# Side-chain variants of a minibinder against a bacterial DUF4031 domain-containing protein

A lone tryptophan, set in a strand among histidines and a phenylalanine, distinguishes the site examined on this bacterial DUF4031 domain-containing protein. The site also includes loops and a helix bearing valines, lysines and arginines. All structures and binding effects described here were predicted by computation, not measured.

Target sequence: MAVYVDPIFDHGEKGLWCHLTGESMEELHTFAKQLGLRRIWFQPKSIPHYDLNPYLRQLAVENGAIPLSRKEFVKKVREMKAQWGE

Starting 68-residue minibinder: MDYDLVYKRLWNAMAGAKSEKETARRFKKGAKQIMKENPKEVDKDVLALLDFTHHDYTQTLLEIMANQ

This is the structural model for those sequences.
Amino acid sequence: MAVYVDPIFDHGEKGLWCHLTGESMEELHTFAKQLGLRRIWFQPKSIPHYDLNPYLRQLAVENGAIPLSRKEFVKKVREMKAQWGE
Amino acid sequence: MDYDLVYKRLWNAMAGAKSEKETARRFKKGAKQIMKENPKEVDKDVLALLDFTHHDYTQTLLEIMANQ
Repeated sequence: MAVYVDPIFDHGEKGLWCHLTGESMEELHTFAKQLGLRRIWFQPKSIPHYDLNPYLRQLAVENGAIPLSRKEFVKKVREMKAQWGE
Repeated sequence: MDYDLVYKRLWNAMAGAKSEKETARRFKKGAKQIMKENPKEVDKDVLALLDFTHHDYTQTLLEIMANQ
């Protein structure tokens, strides 16, 4: 069971955030719930993910989320989508 | 290729657009320029990066490649 985060990016006026995704939707939603995220915040496209602020990203990593570089994250997501048959 | 810089360039290019039509126009222009600057590095991972920066623009990316 694995979930991943990419680096925090400064989106200017909209603030700082990164992305949380997982190898299955069940794993992703279970992990997000443990962080206190609400399911309605889930974004199913362009990759299935939740947005995390810096505080939640740190909490996610402390709870087992695997931090990846932006390149690694994009590659991981592409590989996972291929496994999902998409 | 610097994935963080590409992400930043496309996000910043599309930021502040006031319609989906303008967002799509800015995306197409930015993605085309990035592909032109890095023609040997455009592969499936790069296309996924560009698509990830803002919504599902995969069809737009395929059209750009077909016309390059």

Each trial edited the best design so far and was compared with it. Edits always refer to binder residues.

## Trial 1: L49->K

Placing L49->K in helix 3 of the binder was predicted to reduce binding. The edit exchanged a hydrophobic side chain for a charged one. Neither the starting design nor the variant could be placed reliably on the target, so no contacts explained the loss.

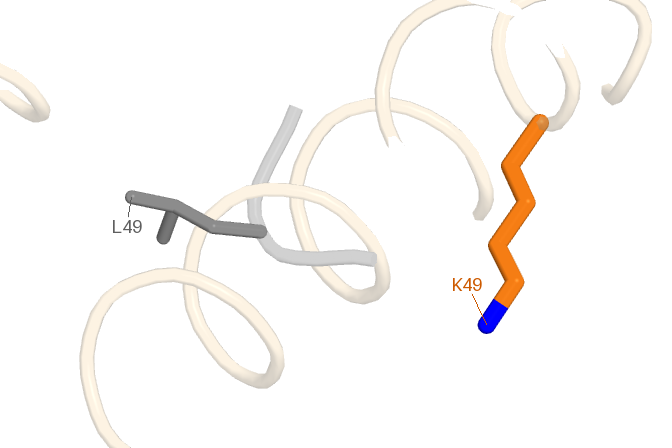
L49->K, with the old binder laid onto the new pose and no target residue near enough to draw; close-ups show old side chains gray, new ones orange and target residues blue. Only one of the repeated predictions is pictured each time, with dashes for its possible hydrogen bonds; some don't hold up in repeat predictions, and the text doesn't count them.

## Trial 2: Y3->K

With Y3->K in helix 1, binding was expected to decrease. A flexible cation replaced an aromatic ring, possibly a poor match for a site rich in basic residues, but the binding geometry remained uncertain. The starting design was retained.

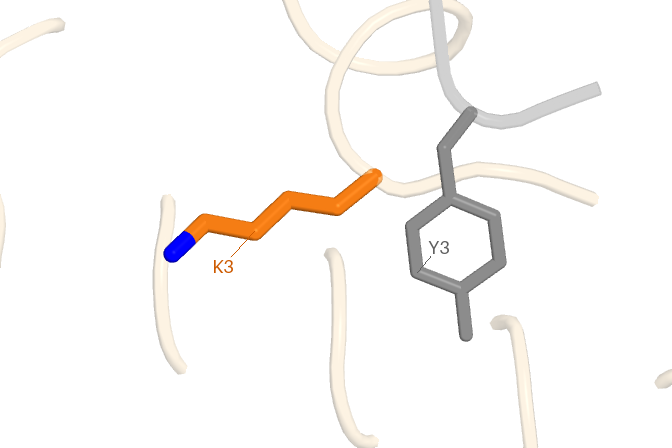
Y3->K, with the old binder laid onto the new pose and no target residue near enough to draw.

## Trial 3: A48->L

The A48->L form was predicted to grip the target far more tightly. A well-defined complex emerged, in which L48 of helix 3 lay against target I47, V74, V77 and R78. Leucine probably filled a hydrophobic patch between the target's loop and helix that alanine was too short to reach. The edit was carried forward.

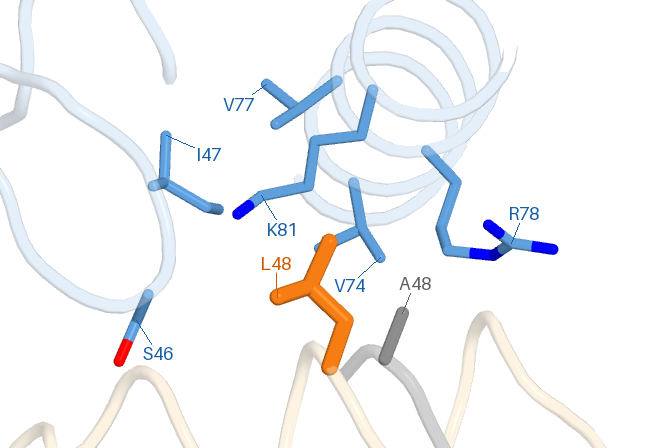
A48->L among target S46, I47, V74, V77, R78 and K81.

## Trial 4: Y3->F + F52->I + D56->A

Y3->F + F52->I + D56->A was expected to strengthen the complex greatly. F3 kept the tyrosine's contacts with target R70, K71 and V74. In helix 3, F52 had touched target H19, I47, H49 and F73, whereas the smaller I52 met only I47. Position 56 traded a salt bridge to target K45 for contact with target W17.

Elsewhere, binder H55 gained a hydrogen bond to the target K45 backbone, Q59 reached target Q43 and T60 reached target K14, while D4 left target R70. Helix 3 may have seated better, although this trial alone could not apportion credit. All three edits were carried forward.

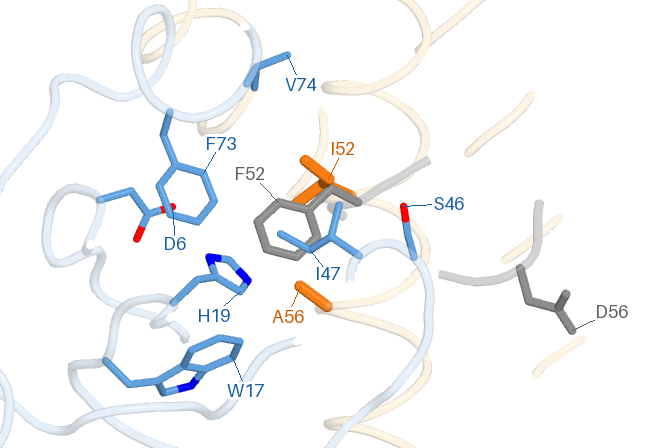
F52->I + D56->A with target W17, H19, I47, F73 and V74.

## Trial 5: A56->D

Against the best design so far, the reversion A56->D was predicted to bind far worse. Alanine had rested against target W17, and with aspartate the complex lost its definition. In this background, a carboxylate beside the indole ring may have been too costly to desolvate.

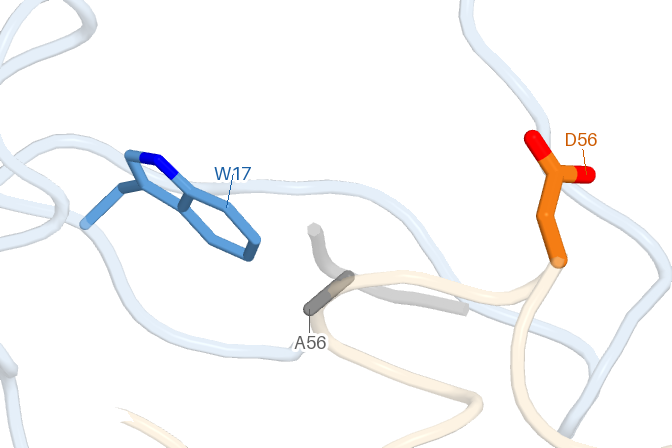
A56->D, laid onto the earlier design's pose, beside target W17.

## Trial 6: D45->L + L48->R + A56->I

Adopting D45->L + L48->R + A56->I led to a large predicted loss of binding. No reliable placement remained. The edits removed the D45 salt bridge to target R78, put a cation where L48 had met target V74, V77 and R78, and added bulk beside target W17. Any of these could have contributed.

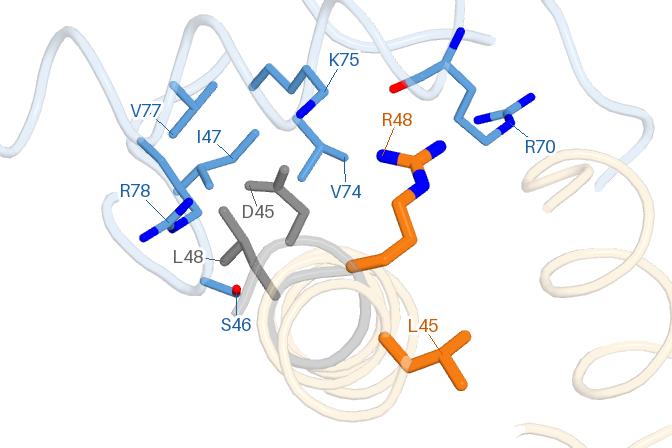
D45->L + L48->R, laid onto the earlier pose, with target I47, V74, V77 and R78.

## Trial 7: F3->Y + A56->D

With F3->Y + A56->D, binding was expected to increase. Y3 touched target R70, K71 and V74 as phenylalanine had, while D56 kept contact with target W17 and added a hydrogen bond to target H19. Both edits were carried forward.

This variant differed from that of trial 5 only by the tyrosine hydroxyl, so D56 apparently depended on Y3, for reasons the contacts did not reveal. It differed from the trial 3 design only by F52->I, which identified isoleucine as the better residue there, perhaps because the ring had crowded the site.

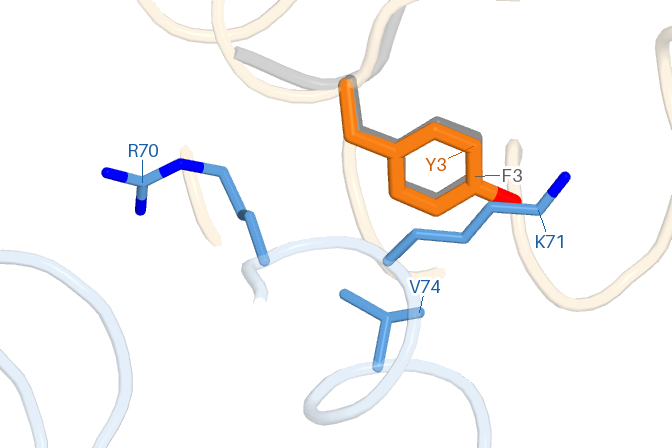
F3->Y against target R70, K71 and V74.

## Trial 8: Y3->R

The Y3->R form was predicted to hold the target far less tightly. Tyrosine had lain across target R70, K71 and V74, whereas the variant found no dependable orientation. An aromatic ring can cover the aliphatic stems of basic residues, but arginine probably met repulsion from their charged tips.

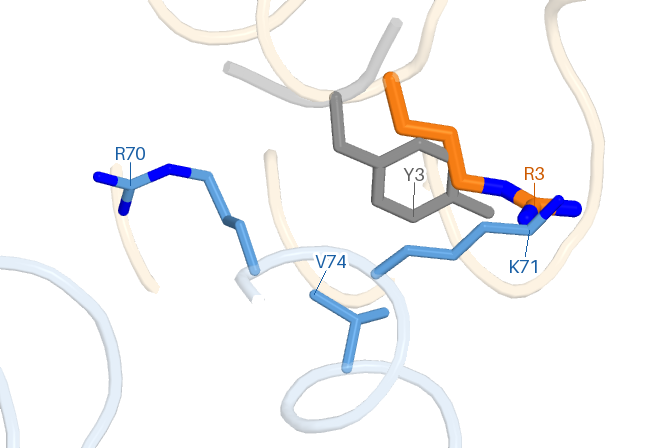
Y3->R, laid onto the earlier pose, with target R70, K71 and V74.

## Trial 9: Y3->M

Y3->M was expected to weaken the complex severely. The binder's position again became uncertain, although methionine brought no charge to target R70 and K71. Hydrophobicity alone therefore seemed insufficient, suggesting a need for tyrosine's flat ring, its hydroxyl or both.

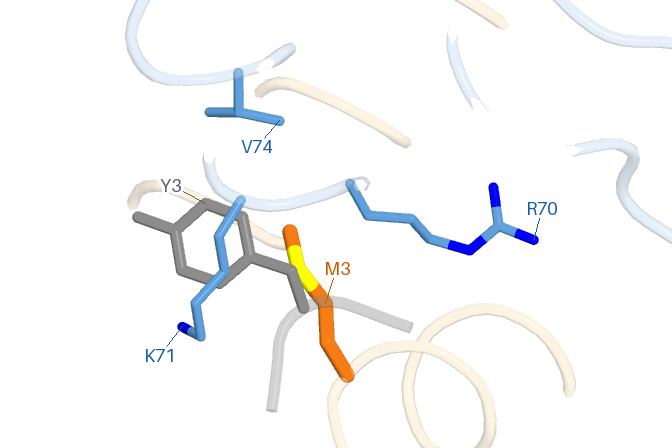
Y3->M near target R70, K71 and V74.

## Trial 10: D51->K

D51->K was predicted to be about equivalent to the best design so far. The aspartate's hydrogen bond to target S46 gave way to a backbone hydrogen bond with the same residue, and binder H55 lost contact with that serine. Tolerance of a charge reversal suggested that charge mattered little at this helix 3 position. The edit was not kept.

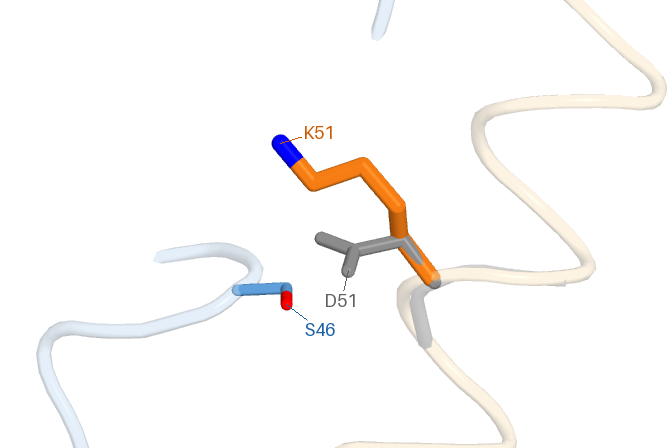
D51->K beside target S46.

## Trial 11: D45->H

Introducing D45->H caused a large loss of predicted binding. D45 had formed a salt bridge from helix 3 to target R78, and the variant could not be positioned with confidence. Histidine, being mostly neutral, presumably could not replace the carboxylate as a partner for arginine.

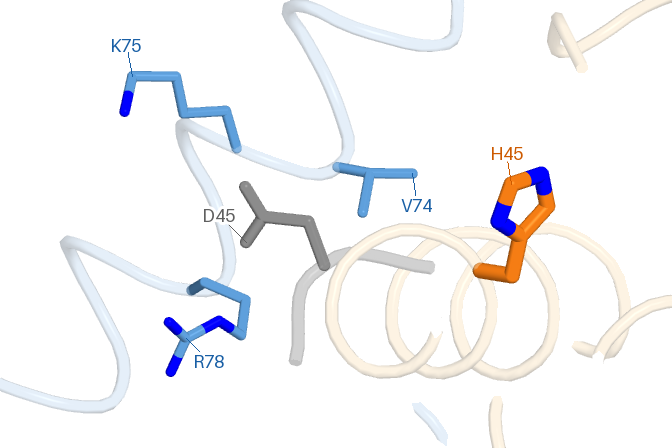
D45->H, laid onto the earlier pose, with target V74, K75 and R78.

## Trial 12: Y7->R + K8->R

With Y7->R + K8->R, binding was expected to fall sharply. In helix 1, Y7 had touched target F9 and R70 and hydrogen-bonded to target H11, while K8 also lay against F9. The variant gave no well-defined complex. Lost aromatic packing and added charge near target R70 were plausible causes, but the edits were not tested separately.

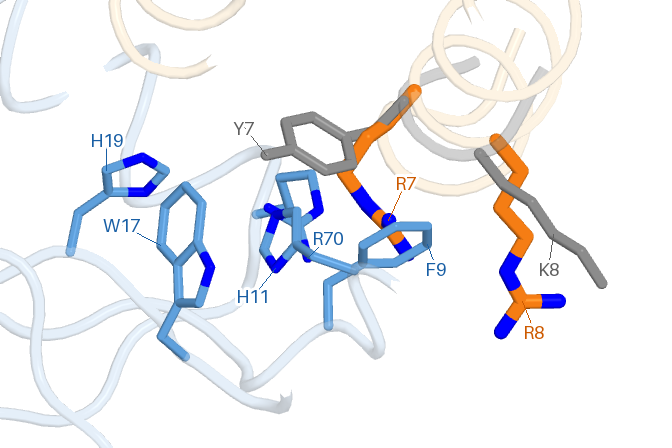
Y7->R + K8->R, laid onto the earlier pose, with target F9, H11 and R70.

## Trial 13: D4->V + E63->L

The D4->V + E63->L form was predicted to bind much more weakly. Its placement was unresolved. D4 had made a salt bridge to target R70, whereas E63 had only grazed target K14. Losing the bridge seemed the likelier cause, although each edit removed negative charge facing a basic surface.

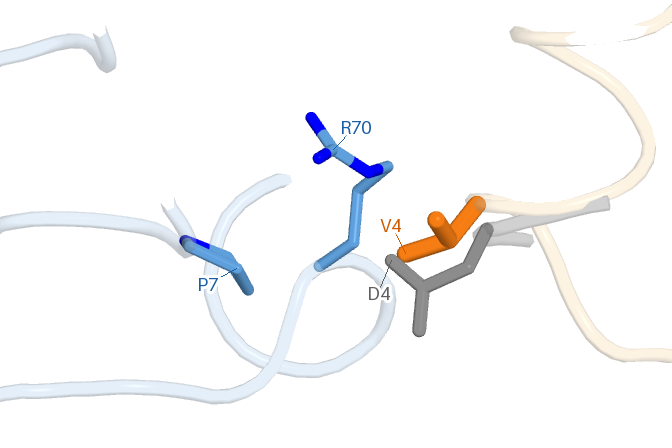
D4->V, laid onto the earlier pose, with target P7 and R70.

## Trial 14: K44->E

K44->E was expected to weaken the complex greatly. Locally the change looked favorable: K44 had lain against target R78 despite their like charges, and glutamate formed a salt bridge there. Binder W11 also gained contact with target K14 and W17, and D51 gained a backbone hydrogen bond to target S46.

Farther along helix 3, however, D56 lost target W17 and H19, and Q59 lost target Q43. The new bridge may have shifted the helix at the expense of more valuable interactions.

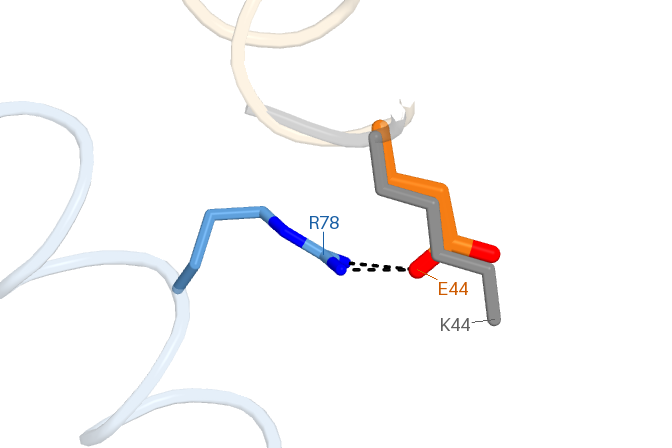
K44->E beside target R78.

## Trial 15: D51->T + D56->T

Relative to the best design so far, D51->T + D56->T was predicted to bind worse. T51 made no lasting contact in place of the hydrogen bond to target S46, and T56 stayed against target W17 but lost the bond to H19. Binder H55 no longer bonded to target Q43, I64 reached target E13, and E63 approached the like charge of the target's own D51. The threonines probably sustained this polar network less well.

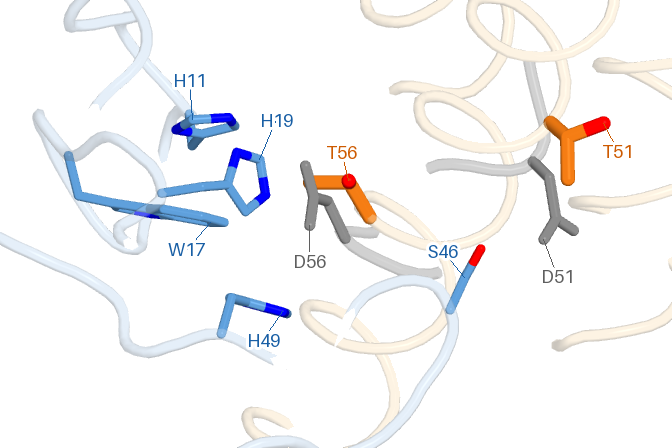
D51->T + D56->T with target H11, W17, H19, S46 and H49.

## Trial 16: W11->I

Adopting W11->I in helix 1 brought a large predicted loss of binding. Tryptophan had covered target F9 and H11, whereas isoleucine only brushed H11. Binder D45 gained contact with target K75, but H55 lost its hydrogen bonds to target Q43 and the K45 backbone, and Q59 left Q43. The broad indole apparently helped to position both contacting helices.

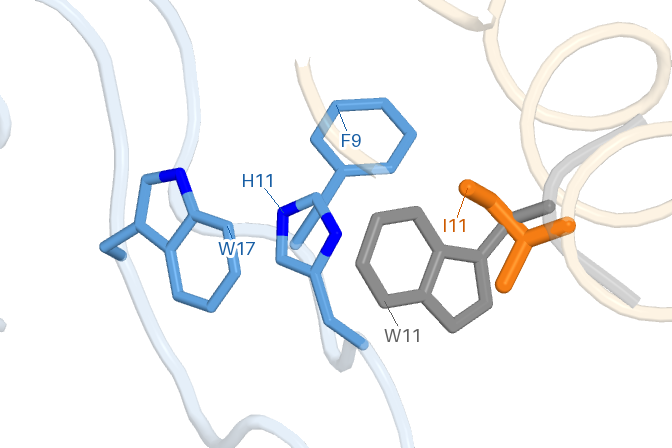
W11->I with target F9, H11 and W17.

## Trial 17: E22->T + Q33->A + I52->M

With E22->T + Q33->A + I52->M, binding was expected to stay roughly level. Positions 22 and 33, in helix 2, had no persistent target contact before or after. M52 kept target I47 and extended to F73 and V74, but the added packing brought no evident gain, perhaps because a flexible side chain is costly to immobilize. The edits were not kept.

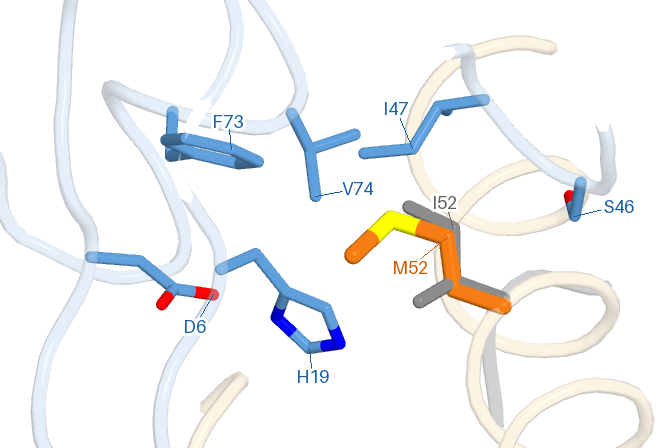
I52->M among target H19, I47, F73 and V74.

## Trial 18: D45->P + L49->P

The D45->P + L49->P form was predicted to grip the target far less tightly. D45 had paired with target R78 and L49 had rested on target R70 and V74, but the variant had no trustworthy binding geometry. Besides replacing those side chains, the prolines probably distorted helix 3, since proline lacks the amide hydrogen needed for helical hydrogen bonding.

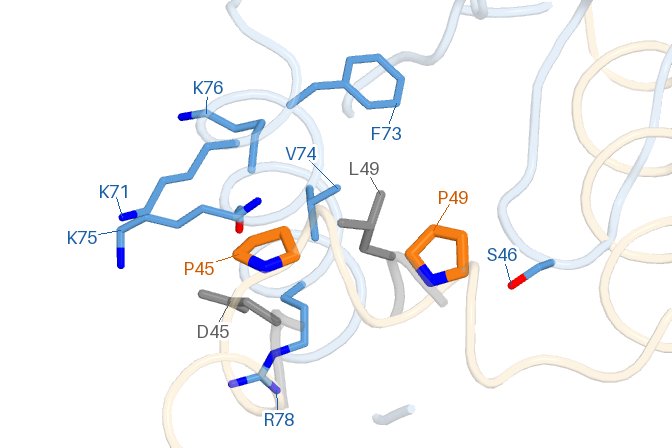
D45->P + L49->P, laid onto the earlier pose, with target F73, V74, K75 and R78.

## Trial 19: Y3->E + D51->Y + I64->E

Y3->E + D51->Y + I64->E was expected to weaken the complex severely. Y3 had covered target R70, K71 and V74, D51 had bonded to target S46, and I64 had touched target K14. The variant could not be placed reliably. Complementary charge from the glutamates may have been a poor substitute for packing, although the bulky Y51 could also have interfered.

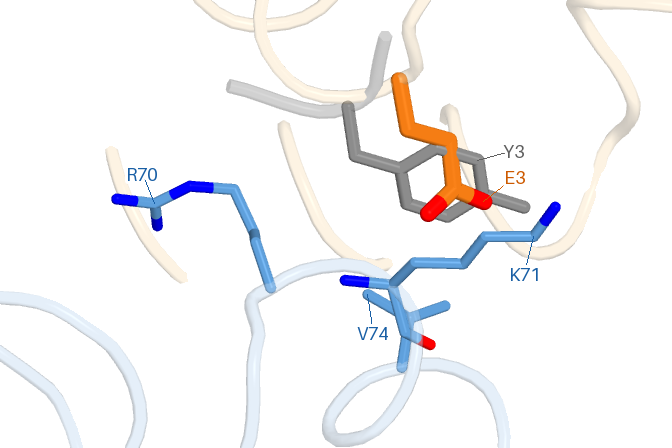
Y3->E, laid onto the earlier pose, with target R70, K71 and V74.

## Overall best design and preferences of the target

The trial 7 design was the best overall. It differed from the start by A48->L + F52->I and was predicted to bind far better, with a confidently modelled interface.

Final sequence: MDYDLVYKRLWNAMAGAKSEKETARRFKKGAKQIMKENPKEVDKDVLLLLDITHHDYTQTLLEIMANQ

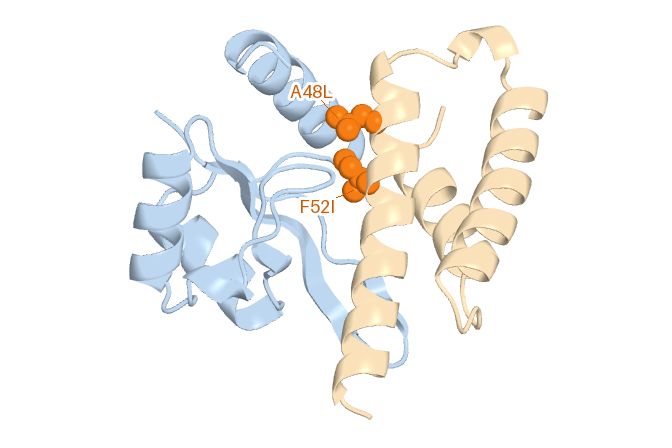
The final complex, with the target pale blue, the binder pale orange and side chains that differ from the start as orange spheres.

The predictions favored an aliphatic center on binder helix 3: leucine at 48 against target I47, V74 and V77, leucine at 49, and isoleucine or methionine rather than phenylalanine at 52. On helix 1 they favored aromatic residues, with Y3 across the target's basic helix and W11, probably with Y7, against target F9 and H11.

Around this center, the preferred design paired D45 with target R78 and D4 with target R70. Binder H55 hydrogen-bonded to the target loop bearing Q43 and K45. D56 bonded to target H19 beside W17, but was favored with tyrosine rather than phenylalanine at position 3. Position 51 accepted lysine, and positions 22 and 33 appeared tolerant.

The predictions argued against charges at the hydrophobic positions, nonaromatic replacements for Y3 or W11, loss of the salt-bridging aspartates, and prolines in helix 3. They also disfavored glutamate at 44, whose new salt bridge came with lost contacts farther along the helix.